Student: What chemical problem does this HPr domain-containing protein from Alteromonas pose for a binder?

Tutor: The site mixes oily methionine, leucine and aromatic side chains with a histidine and several arginines. A binder has to cover the nonpolar surface while accommodating positive charges that are costly to take out of water.

Student: Here is the target sequence: MIEYCKMPALLIEPLRRNILAKTPRIHMRNAYQLQYIAKSANLNLSLKNTRTERNANLTDVFELMLLGVRPNDMLELKVHIDDGQEHSKPVDDVIADVEQVLMTP

And here is the starting minibinder, 91 residues long: MSEKEIEEIVKIRRELEDFSFEKFREKVGGYSKEELIESLGKYLVNHSKKYPKLLSPKELEYAYKKAKEGDEKFLEVLLIIVDSIIELEKQ

The two are predicted to dock like this:
């Protein structure tokens, strides 16, 4: 029998989206833009830079700055969706907002 | 360190593919980790009030404290923050 009552919320596989970065780097301003997107949507979002292997939760501006992003890096956005959690914005719209920040030169 | 020296040192981080203090020191030479952190902190005290909406004083204080405790990731963070300010002052 499945022990679903004891499984953590992260057992649901996160949505993944690859983003080709066009920003020259992540600095204070665009790190705060990403944080605002995540907090406003009340979503658990993370980015991985596939070249540097670094990860960042979008609510942590220091982790975002440390991703080591350069133009044309492939970034993997993960959206961790908890069961029964209401989102203030459609997930696809949130992903588009993140893409807009990272693909701006 | 002078502000001109800080501006040159901050750009050196951009050239490193992977930041580490050892790689950074090979290019900049002559400075201990603590001397660098102190110089970056002084730069931030002198310049950050012009940009109050870019980084809260609480977050700046946290990053500086973590760097002083020896966390090299936060040394890199201080370099990135100073670089951001230098770029803003060119506008």
């Amino acid at each position: 029998m499945i022990e679903y009552c004891k499984m953590p919320a992260l057992l649901i596989e996160p949505l993944r989206r690859n983003i080709l970065a066009k920003t020259p780097r992540i600095h204070m301003r665009n790190a705060y833009q990403l944080q605002y997107i995540a907090k406003s949507a009340n979503l658990n979002l993370s980015l991985k830079n596939t070249r540097t292997e670094r990860n960042a939760n979008l609510t942590d501006v220091f982790e975002l700055m440390l991703l080591g992003v350069r133009p044309n890096d492939m970034l993997e956005l993960k959206v961790h969706i908890d069961d029964g959690q209401e989102h203030s914005k459609p997930v696809d719209d949130v992903i588009a907002d993140v893409e807009q920040v990272l693909m701006t030169p | 360190m002078s502000e001109k020296e800080i501006e040159e040192i901050v750009k050196i981080r951009r050239e490193l593919e992977d930041f580490s203090f050892e790689k950074f020191r090979e290019k900049v030479g002559g400075y201990s980790k603590e001397e660098l952190i102190e110089s970056l902190g002084k730069y931030l005290v002198n310049h950050s009030k012009k940009y109050p909406k870019l980084l809260s004083p609480k977050e700046l204080e946290y990053a500086y404290k973590k760097a002083k405790e020896g966390d090299e990731k936060f040394l890199e963070v201080l370099l990135i923050i100073v670089d951001s300010i230098i770029e803003l002052e060119k506008q």

How do we judge mutations to the binder?

Tutor: Each variant is compared with the parent, the best design so far. All structures and binding effects here are computed, and none is measured.

Student: What happens with aspartate in place of Glu17, serine in place of Glu59 and methionine in place of Leu88?

Tutor: The combination is predicted to be neutral, so the parent stays. Asp17, in a loop, forms salt bridges with target Arg51 and Arg70, and Met88 settles against target Met28 and Arg29. However, Ser59 gives up the glutamate's hydrogen bond and packing with target Tyr32. Gains and losses may cancel.

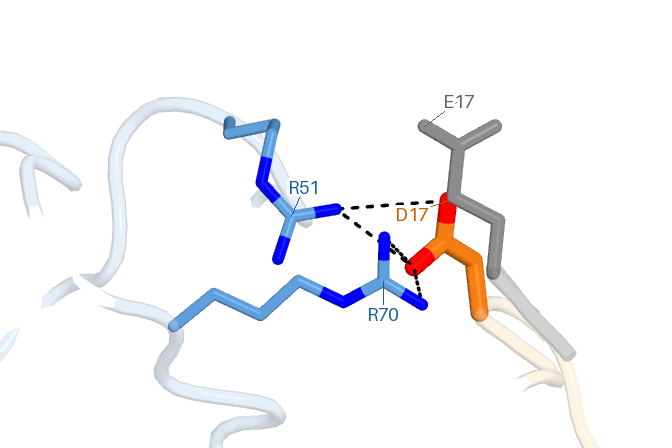
Aspartate in place of Glu17 near target Arg51 and Arg70, with the old side chain gray, the new one orange and target residues blue. Each close-up shows one of several predicted models, with close polar atoms joined by dashes; the text follows the consensus of the predictions, so the two can differ.

Student: How about serine in place of Leu54, threonine in place of Ser84 and valine in place of Ile85?

Tutor: Predicted binding is weaker. Thr84 gains packing with target His27 and Met28, and position 85 remains peripheral. In the binder's loop, though, Ser54 loses the leucine's contact with target Met28, and that missing nonpolar cover may outweigh the gain.

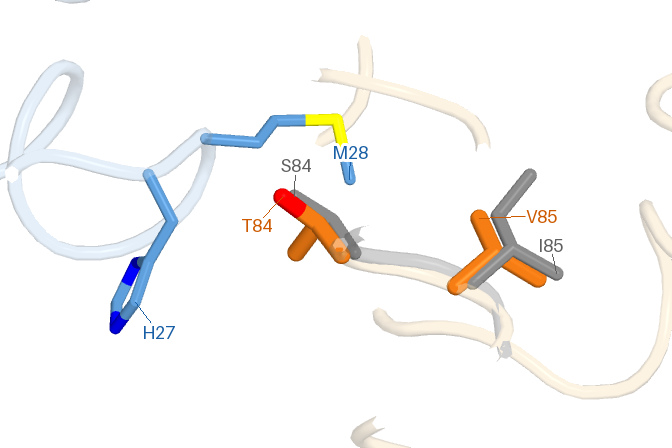
Threonine in place of Ser84 and valine in place of Ile85, beside target His27 and Met28.

Student: And lysine in place of both Leu16 and Glu17, glycine in place of Leu55 and aspartate in place of Tyr62?

Tutor: That variant ranks far worse and cannot be placed reliably on the target. In the parent, Leu55 lies against target Met28 and Tyr32, Tyr62 meets target Phe62, and Leu16 has a backbone hydrogen bond with target Arg70. Stripping away nonpolar side chains probably hurts, but no mutation can be singled out.

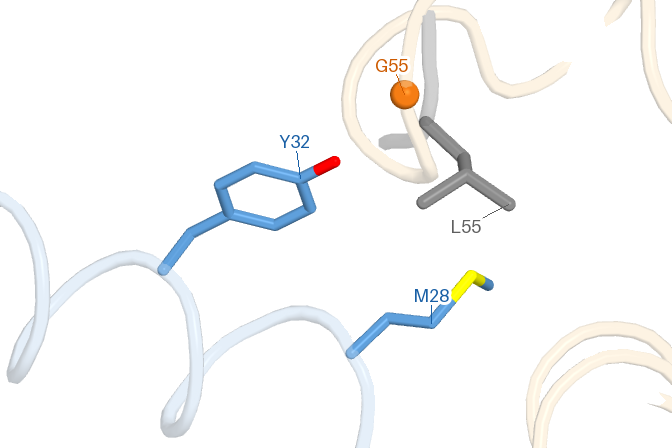
Glycine in place of Leu55 near target Met28 and Tyr32, with the variant laid onto the parent's pose.

Student: What of methionine in place of Glu15, lysine in place of Glu59, isoleucine in place of Val77 and alanine in place of Leu88?

Tutor: Predicted affinity falls. Lys59 rests on target Phe62 and lacks the hydrogen bond to target Tyr32, while the binder's Asp18 loses its salt bridge to target Arg54. Ile77 keeps the valine's partners, and positions 15 and 88 have little contact to lose.

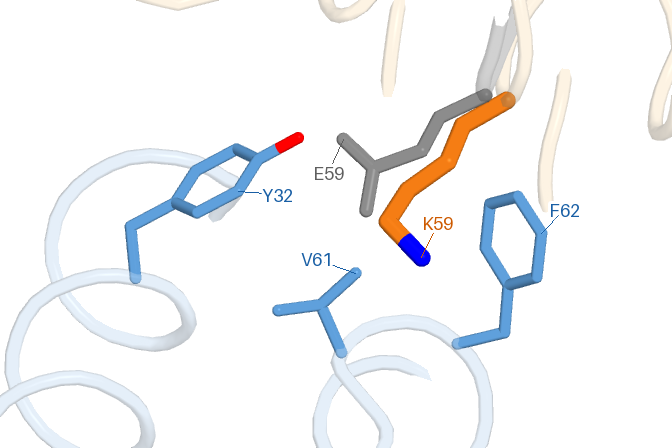
Lysine in place of Glu59, with target Tyr32, Val61 and Phe62.

Student: Suppose we have glutamine in place of both Arg14 and Glu59, alanine in place of Leu55 and methionine in place of Tyr62.

Tutor: Computed binding goes down sharply, leaving no dependable model of the complex. Removing Arg14 should ease repulsion from target Arg25, but the other mutations disturb the binder's contacts with target Met28, Tyr32 and Phe62. Again, altering Leu55 and Tyr62 together accompanies a large loss.

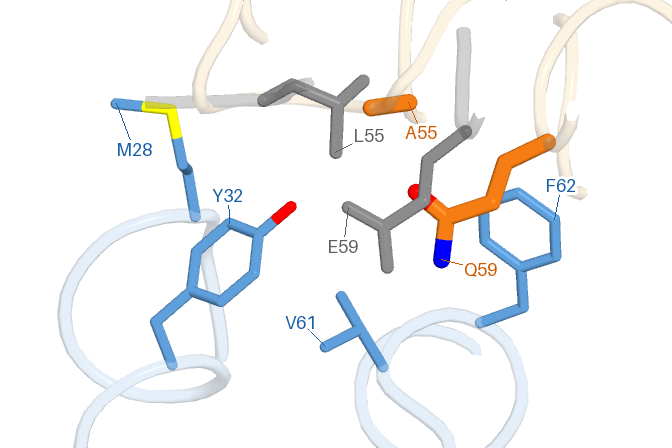
Glutamine in place of Glu59 and alanine in place of Leu55, near target Met28, Tyr32 and Phe62.

Student: What does glutamine in place of Ile80 do alone?

Tutor: It is predicted to be strongly deleterious, and the binder's placement becomes uncertain. Ile80, on helix 5, sits against target Met65. A polar amide probably suits that spot poorly, because it would shed water without finding good hydrogen-bond partners.

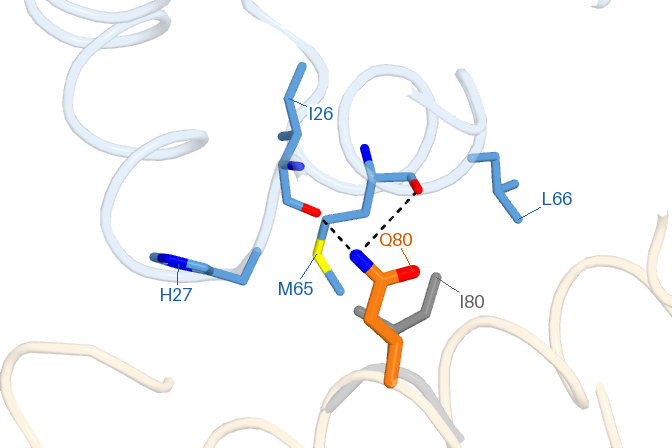
Glutamine in place of Ile80, among target Ile26, His27, Met65 and Leu66.

Student: And aspartate in place of Glu17, by itself?

Tutor: Predicted binding is stronger, and this becomes the parent. The glutamate only grazes target Arg51 and Arg70, whereas aspartate forms salt bridges with both. The charge is unchanged, so the shorter side chain presumably positions it better, enough to offset losing the backbone hydrogen bond between binder Leu16 and target Arg70. Its earlier companions apparently masked this benefit.

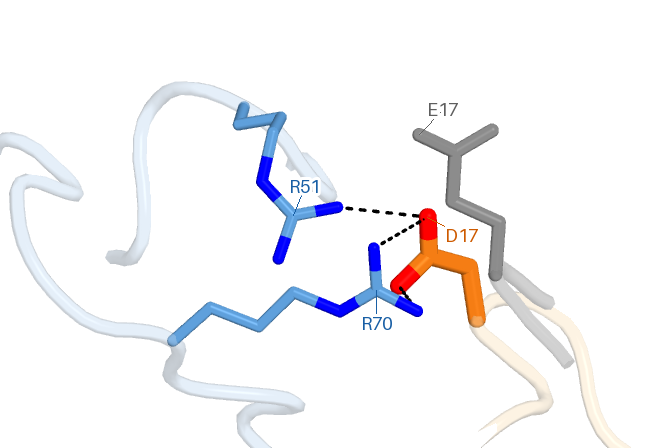
Aspartate in place of Glu17, with target Arg51 and Arg70.

Student: What about arginine in place of Glu15, leucine in place of Ile80, threonine in place of Ile85 and valine in place of Leu88?

Tutor: Predicted affinity falls steeply. Leu80 still meets target Met65 and adds target Leu66, binder Asp83 gains a salt bridge to target Arg25, and only faint contacts disappear at positions 85 and 88. The contacts do not explain so large a drop.

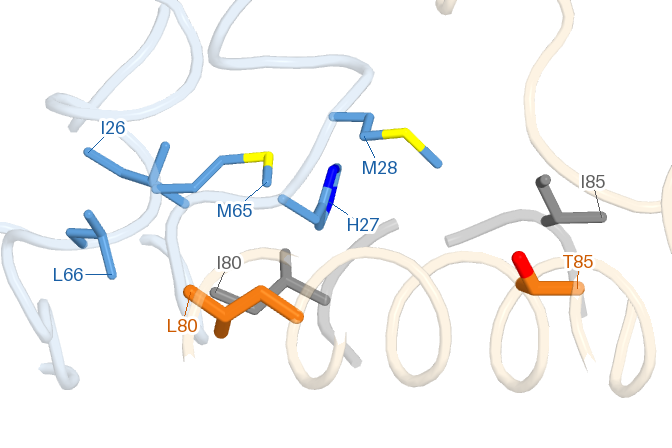
Leucine in place of Ile80 and threonine in place of Ile85, near target Met28, Met65 and Leu66.

Student: Then tyrosine in place of Leu54, methionine in place of both Ile81 and Leu88, and serine in place of Glu87?

Tutor: This ranks better, and all four mutations carry forward. Tyr54 and Met88 both lie against target Arg29, whose flat charged group and hydrocarbon stem can suit aromatic and nonpolar neighbours. Met81 keeps contact with target Met28, Ser87 stays peripheral, and binder Asp83 pairs with target Arg25. The credit belongs to the set.

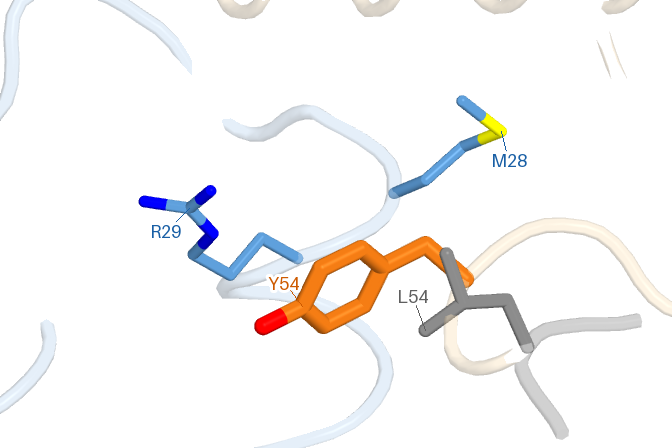
Tyrosine in place of Leu54, beside target Met28 and Arg29.

Student: How does leucine in place of Ile80 fare on its own?

Tutor: Computed binding goes down. Both isomers touch target Met65, so the contacts show no cause. Shape may matter here, since isoleucine branches right beside the backbone and leucine one carbon farther out.

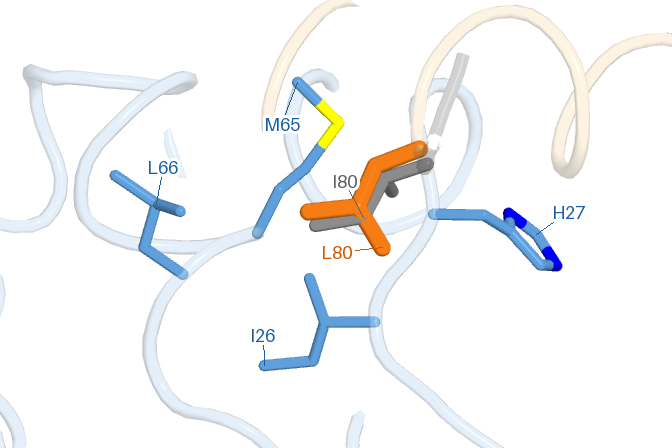
Leucine in place of Ile80, among target Ile26, His27, Met65 and Leu66.

Student: And arginine in place of Tyr54?

Tutor: The mutation is predicted to be deleterious. The binder's new arginine still leans on target Arg29, but it brings two positive charges close together. Repulsion is the likely cost.

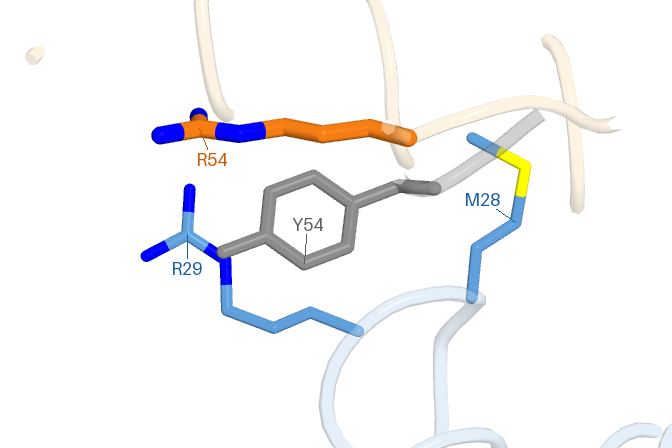
Arginine in place of Tyr54, beside target Met28 and Arg29.

Student: Consider threonine in place of Arg14, tyrosine in place of Ala63, tryptophan in place of Glu76 and glutamine in place of Ser84.

Tutor: Predicted binding is far weaker, with no trustworthy arrangement of the two chains. Tryptophan cannot reproduce Glu76's salt bridge to target Arg54. In the parent, Ala63 fits against target Phe62 and Ser84 hydrogen-bonds to the backbone of target Met28, so larger residues might crowd both spots. These possible causes cannot be separated.

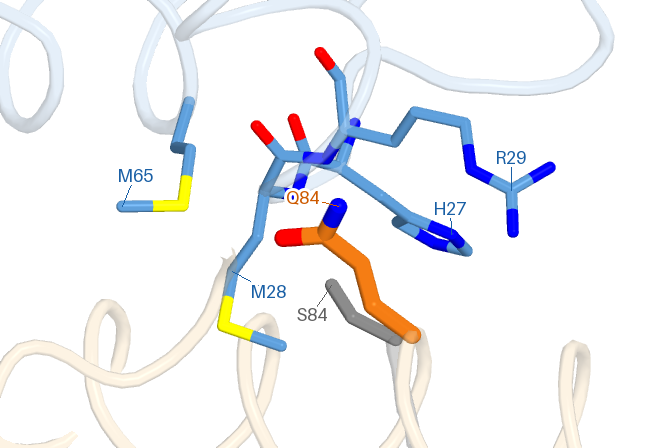
Glutamine in place of Ser84 near target His27, Met28, Arg29 and Met65, with the variant laid onto the parent's pose.

Student: What about phenylalanine in place of Tyr54, isoleucine in place of Glu59 and leucine in place of Met81?

Tutor: It ranks worse. Phe54 adds contact with target Met28 and Leu81 with target Met65, but Ile59 cannot hydrogen-bond to target Tyr32, and binder Ala63 leaves target Phe62. The extra nonpolar contact may not repay those losses.

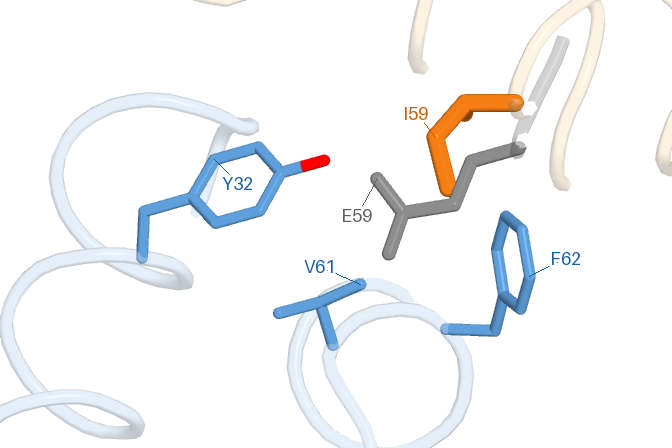
Isoleucine in place of Glu59, with target Tyr32, Val61 and Phe62.

Student: And glycine in place of Ile80?

Tutor: Predicted affinity falls a long way. Without a side chain, position 80 hardly reaches target Met65. The losses spread, as binder Asp17 parts from target Arg51 and binder Leu55 from target Met28. Glycine probably leaves a cavity and may also loosen the helix.

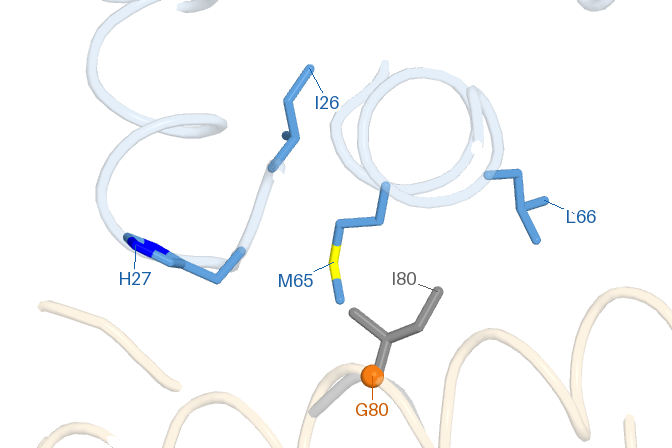
Glycine in place of Ile80, among target Ile26, His27, Met65 and Leu66.

Student: What follows from glutamate in place of Arg13, leucine in place of Phe24 and arginine in place of Lys73?

Tutor: Computed binding goes up, making this the parent. Position 13, on helix 1, goes from having no steady partner to a salt bridge with target Arg25, and binder Leu16 regains its backbone hydrogen bond with target Arg70. Leu24 makes no lasting target contact, and Arg73, like the lysine, only brushes target Leu66. The charge reversal is a plausible contributor, though it is not isolated.

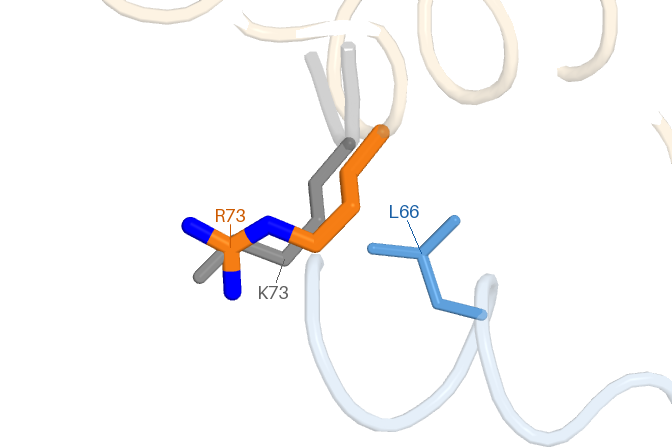
Arginine in place of Lys73, near target Leu66.

Student: How about phenylalanine in place of Ala63, aspartate in place of Glu76 and valine in place of Ile80?

Tutor: That variant ranks far worse. Phe63 adds contact with target Leu66, but Asp76 abandons target Arg54 and Leu66 for target Arg70, and Val80 shifts from target Met65 to target His27. The binder's Asp17 also loses its salt bridges. Together, the changes suggest that the binder sits differently on the site.

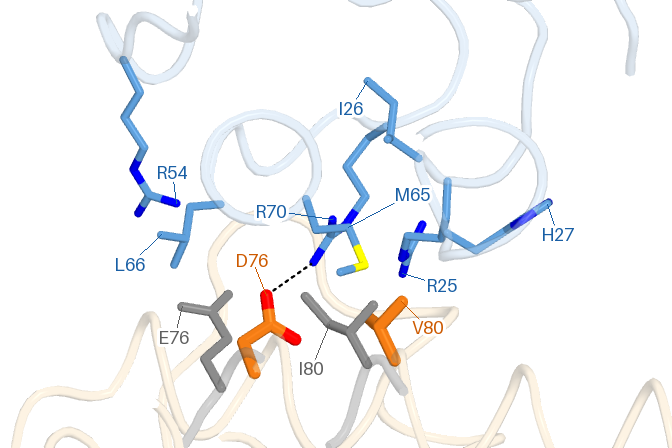
Valine in place of Ile80 and aspartate in place of Glu76, near target His27, Arg54, Met65, Leu66 and Arg70.

Student: And glutamine in place of Asp83?

Tutor: Predicted binding is much weaker. Asp83, on helix 5, forms a salt bridge with target Arg25 and a hydrogen bond with target His27. The longer, neutral glutamine scarcely reaches either, and binder Asp17 loses its bridge to target Arg51. A well-placed carboxylate appears important here.

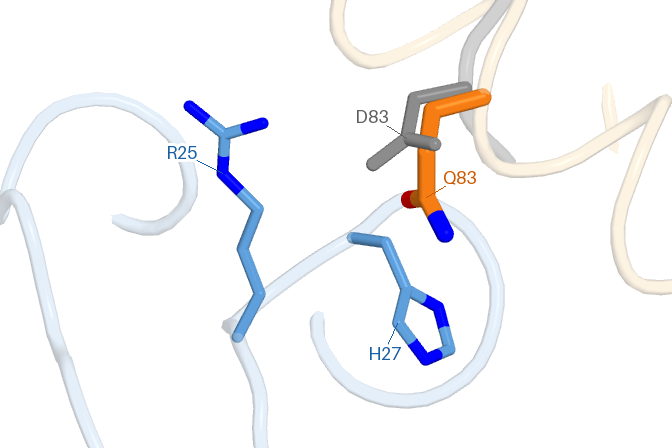
Glutamine in place of Asp83, beside target Arg25 and His27.

Student: What about leucine in place of Val77, valine in place of Ile80 and glutamate in place of Ser87?

Tutor: The set is predicted to be beneficial and is kept. Leu77 reaches target Met65 as well as Phe62 and Leu66, Val80 stays on target Met65 this time, and Glu87 rests against target His27. A larger residue at 77 may complement a smaller one a helical turn away. Elsewhere, binder Tyr54 spreads onto target Met28 and Tyr32, while Asp17 trades its salt bridges for a backbone hydrogen bond with target Arg51.

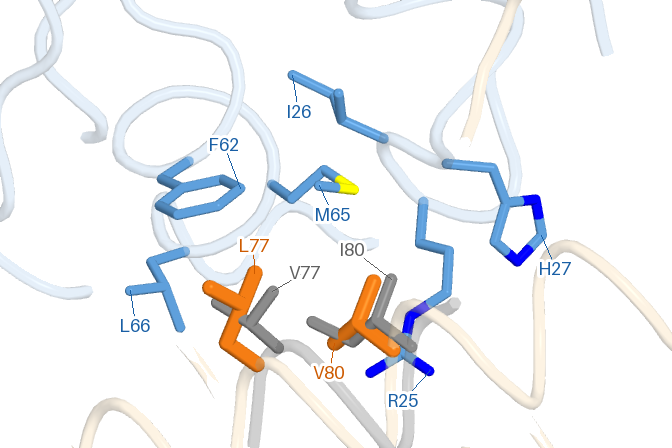
Leucine in place of Val77 and valine in place of Ile80, near target His27, Phe62, Met65 and Leu66.

Student: Which design is best overall?

Tutor: That variant, which ranks far better than the start and has a confidently predicted interface. It carries Glu13, Asp17, Leu24, Tyr54, Arg73, Leu77, Val80, Met81 and Met88, with position 87 back at its original glutamate. Its sequence is: MSEKEIEEIVKIERELDDFSFEKLREKVGGYSKEELIESLGKYLVNHSKKYPKYLSPKELEYAYKKAKEGDERFLELLLVMVDSIIEMEKQ

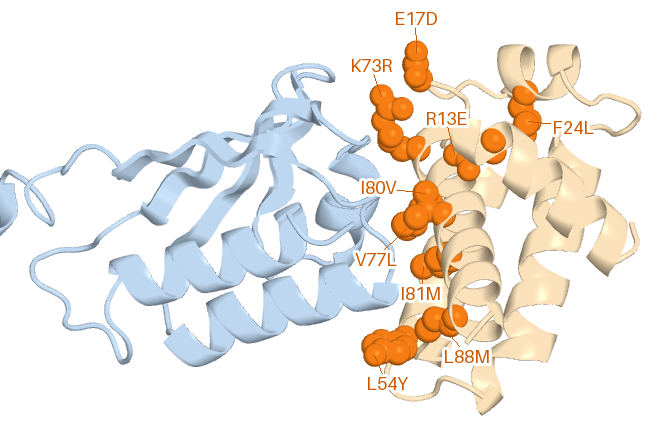
The final complex, with the target pale blue, the binder pale orange and side chains that differ from the start as orange spheres.

Student: So what does this target want from a binder?

Tutor: The predictions favor a nonpolar face on helix 5, where Phe74, Leu77, Val80 and Met81 cover target Phe62, Met65 and Leu66. Position 80 seems to prefer branching beside the backbone, with isoleucine, or valine in the company of Leu77 and Glu87. Nearby, the binder's Tyr54, Leu55 and Met88 supply aromatic and nonpolar cover for target Met28, Arg29 and Tyr32.

Around that core, they favor acidic side chains. The clearest cases are Asp83, facing target Arg25 and His27, and Asp17, near target Arg51 and Arg70, although the latter's salt bridges do not persist. Support for Glu13 at target Arg25, Glu76 at target Arg54 and Glu59 at target Tyr32 comes only from combined mutations, as does the case for retaining Leu55 and keeping positions 63 and 84 small.

The predictions argue most directly against glutamine, glycine or leucine at binder position 80, a neutral amide at 83, and a positive charge at 54 beside target Arg29.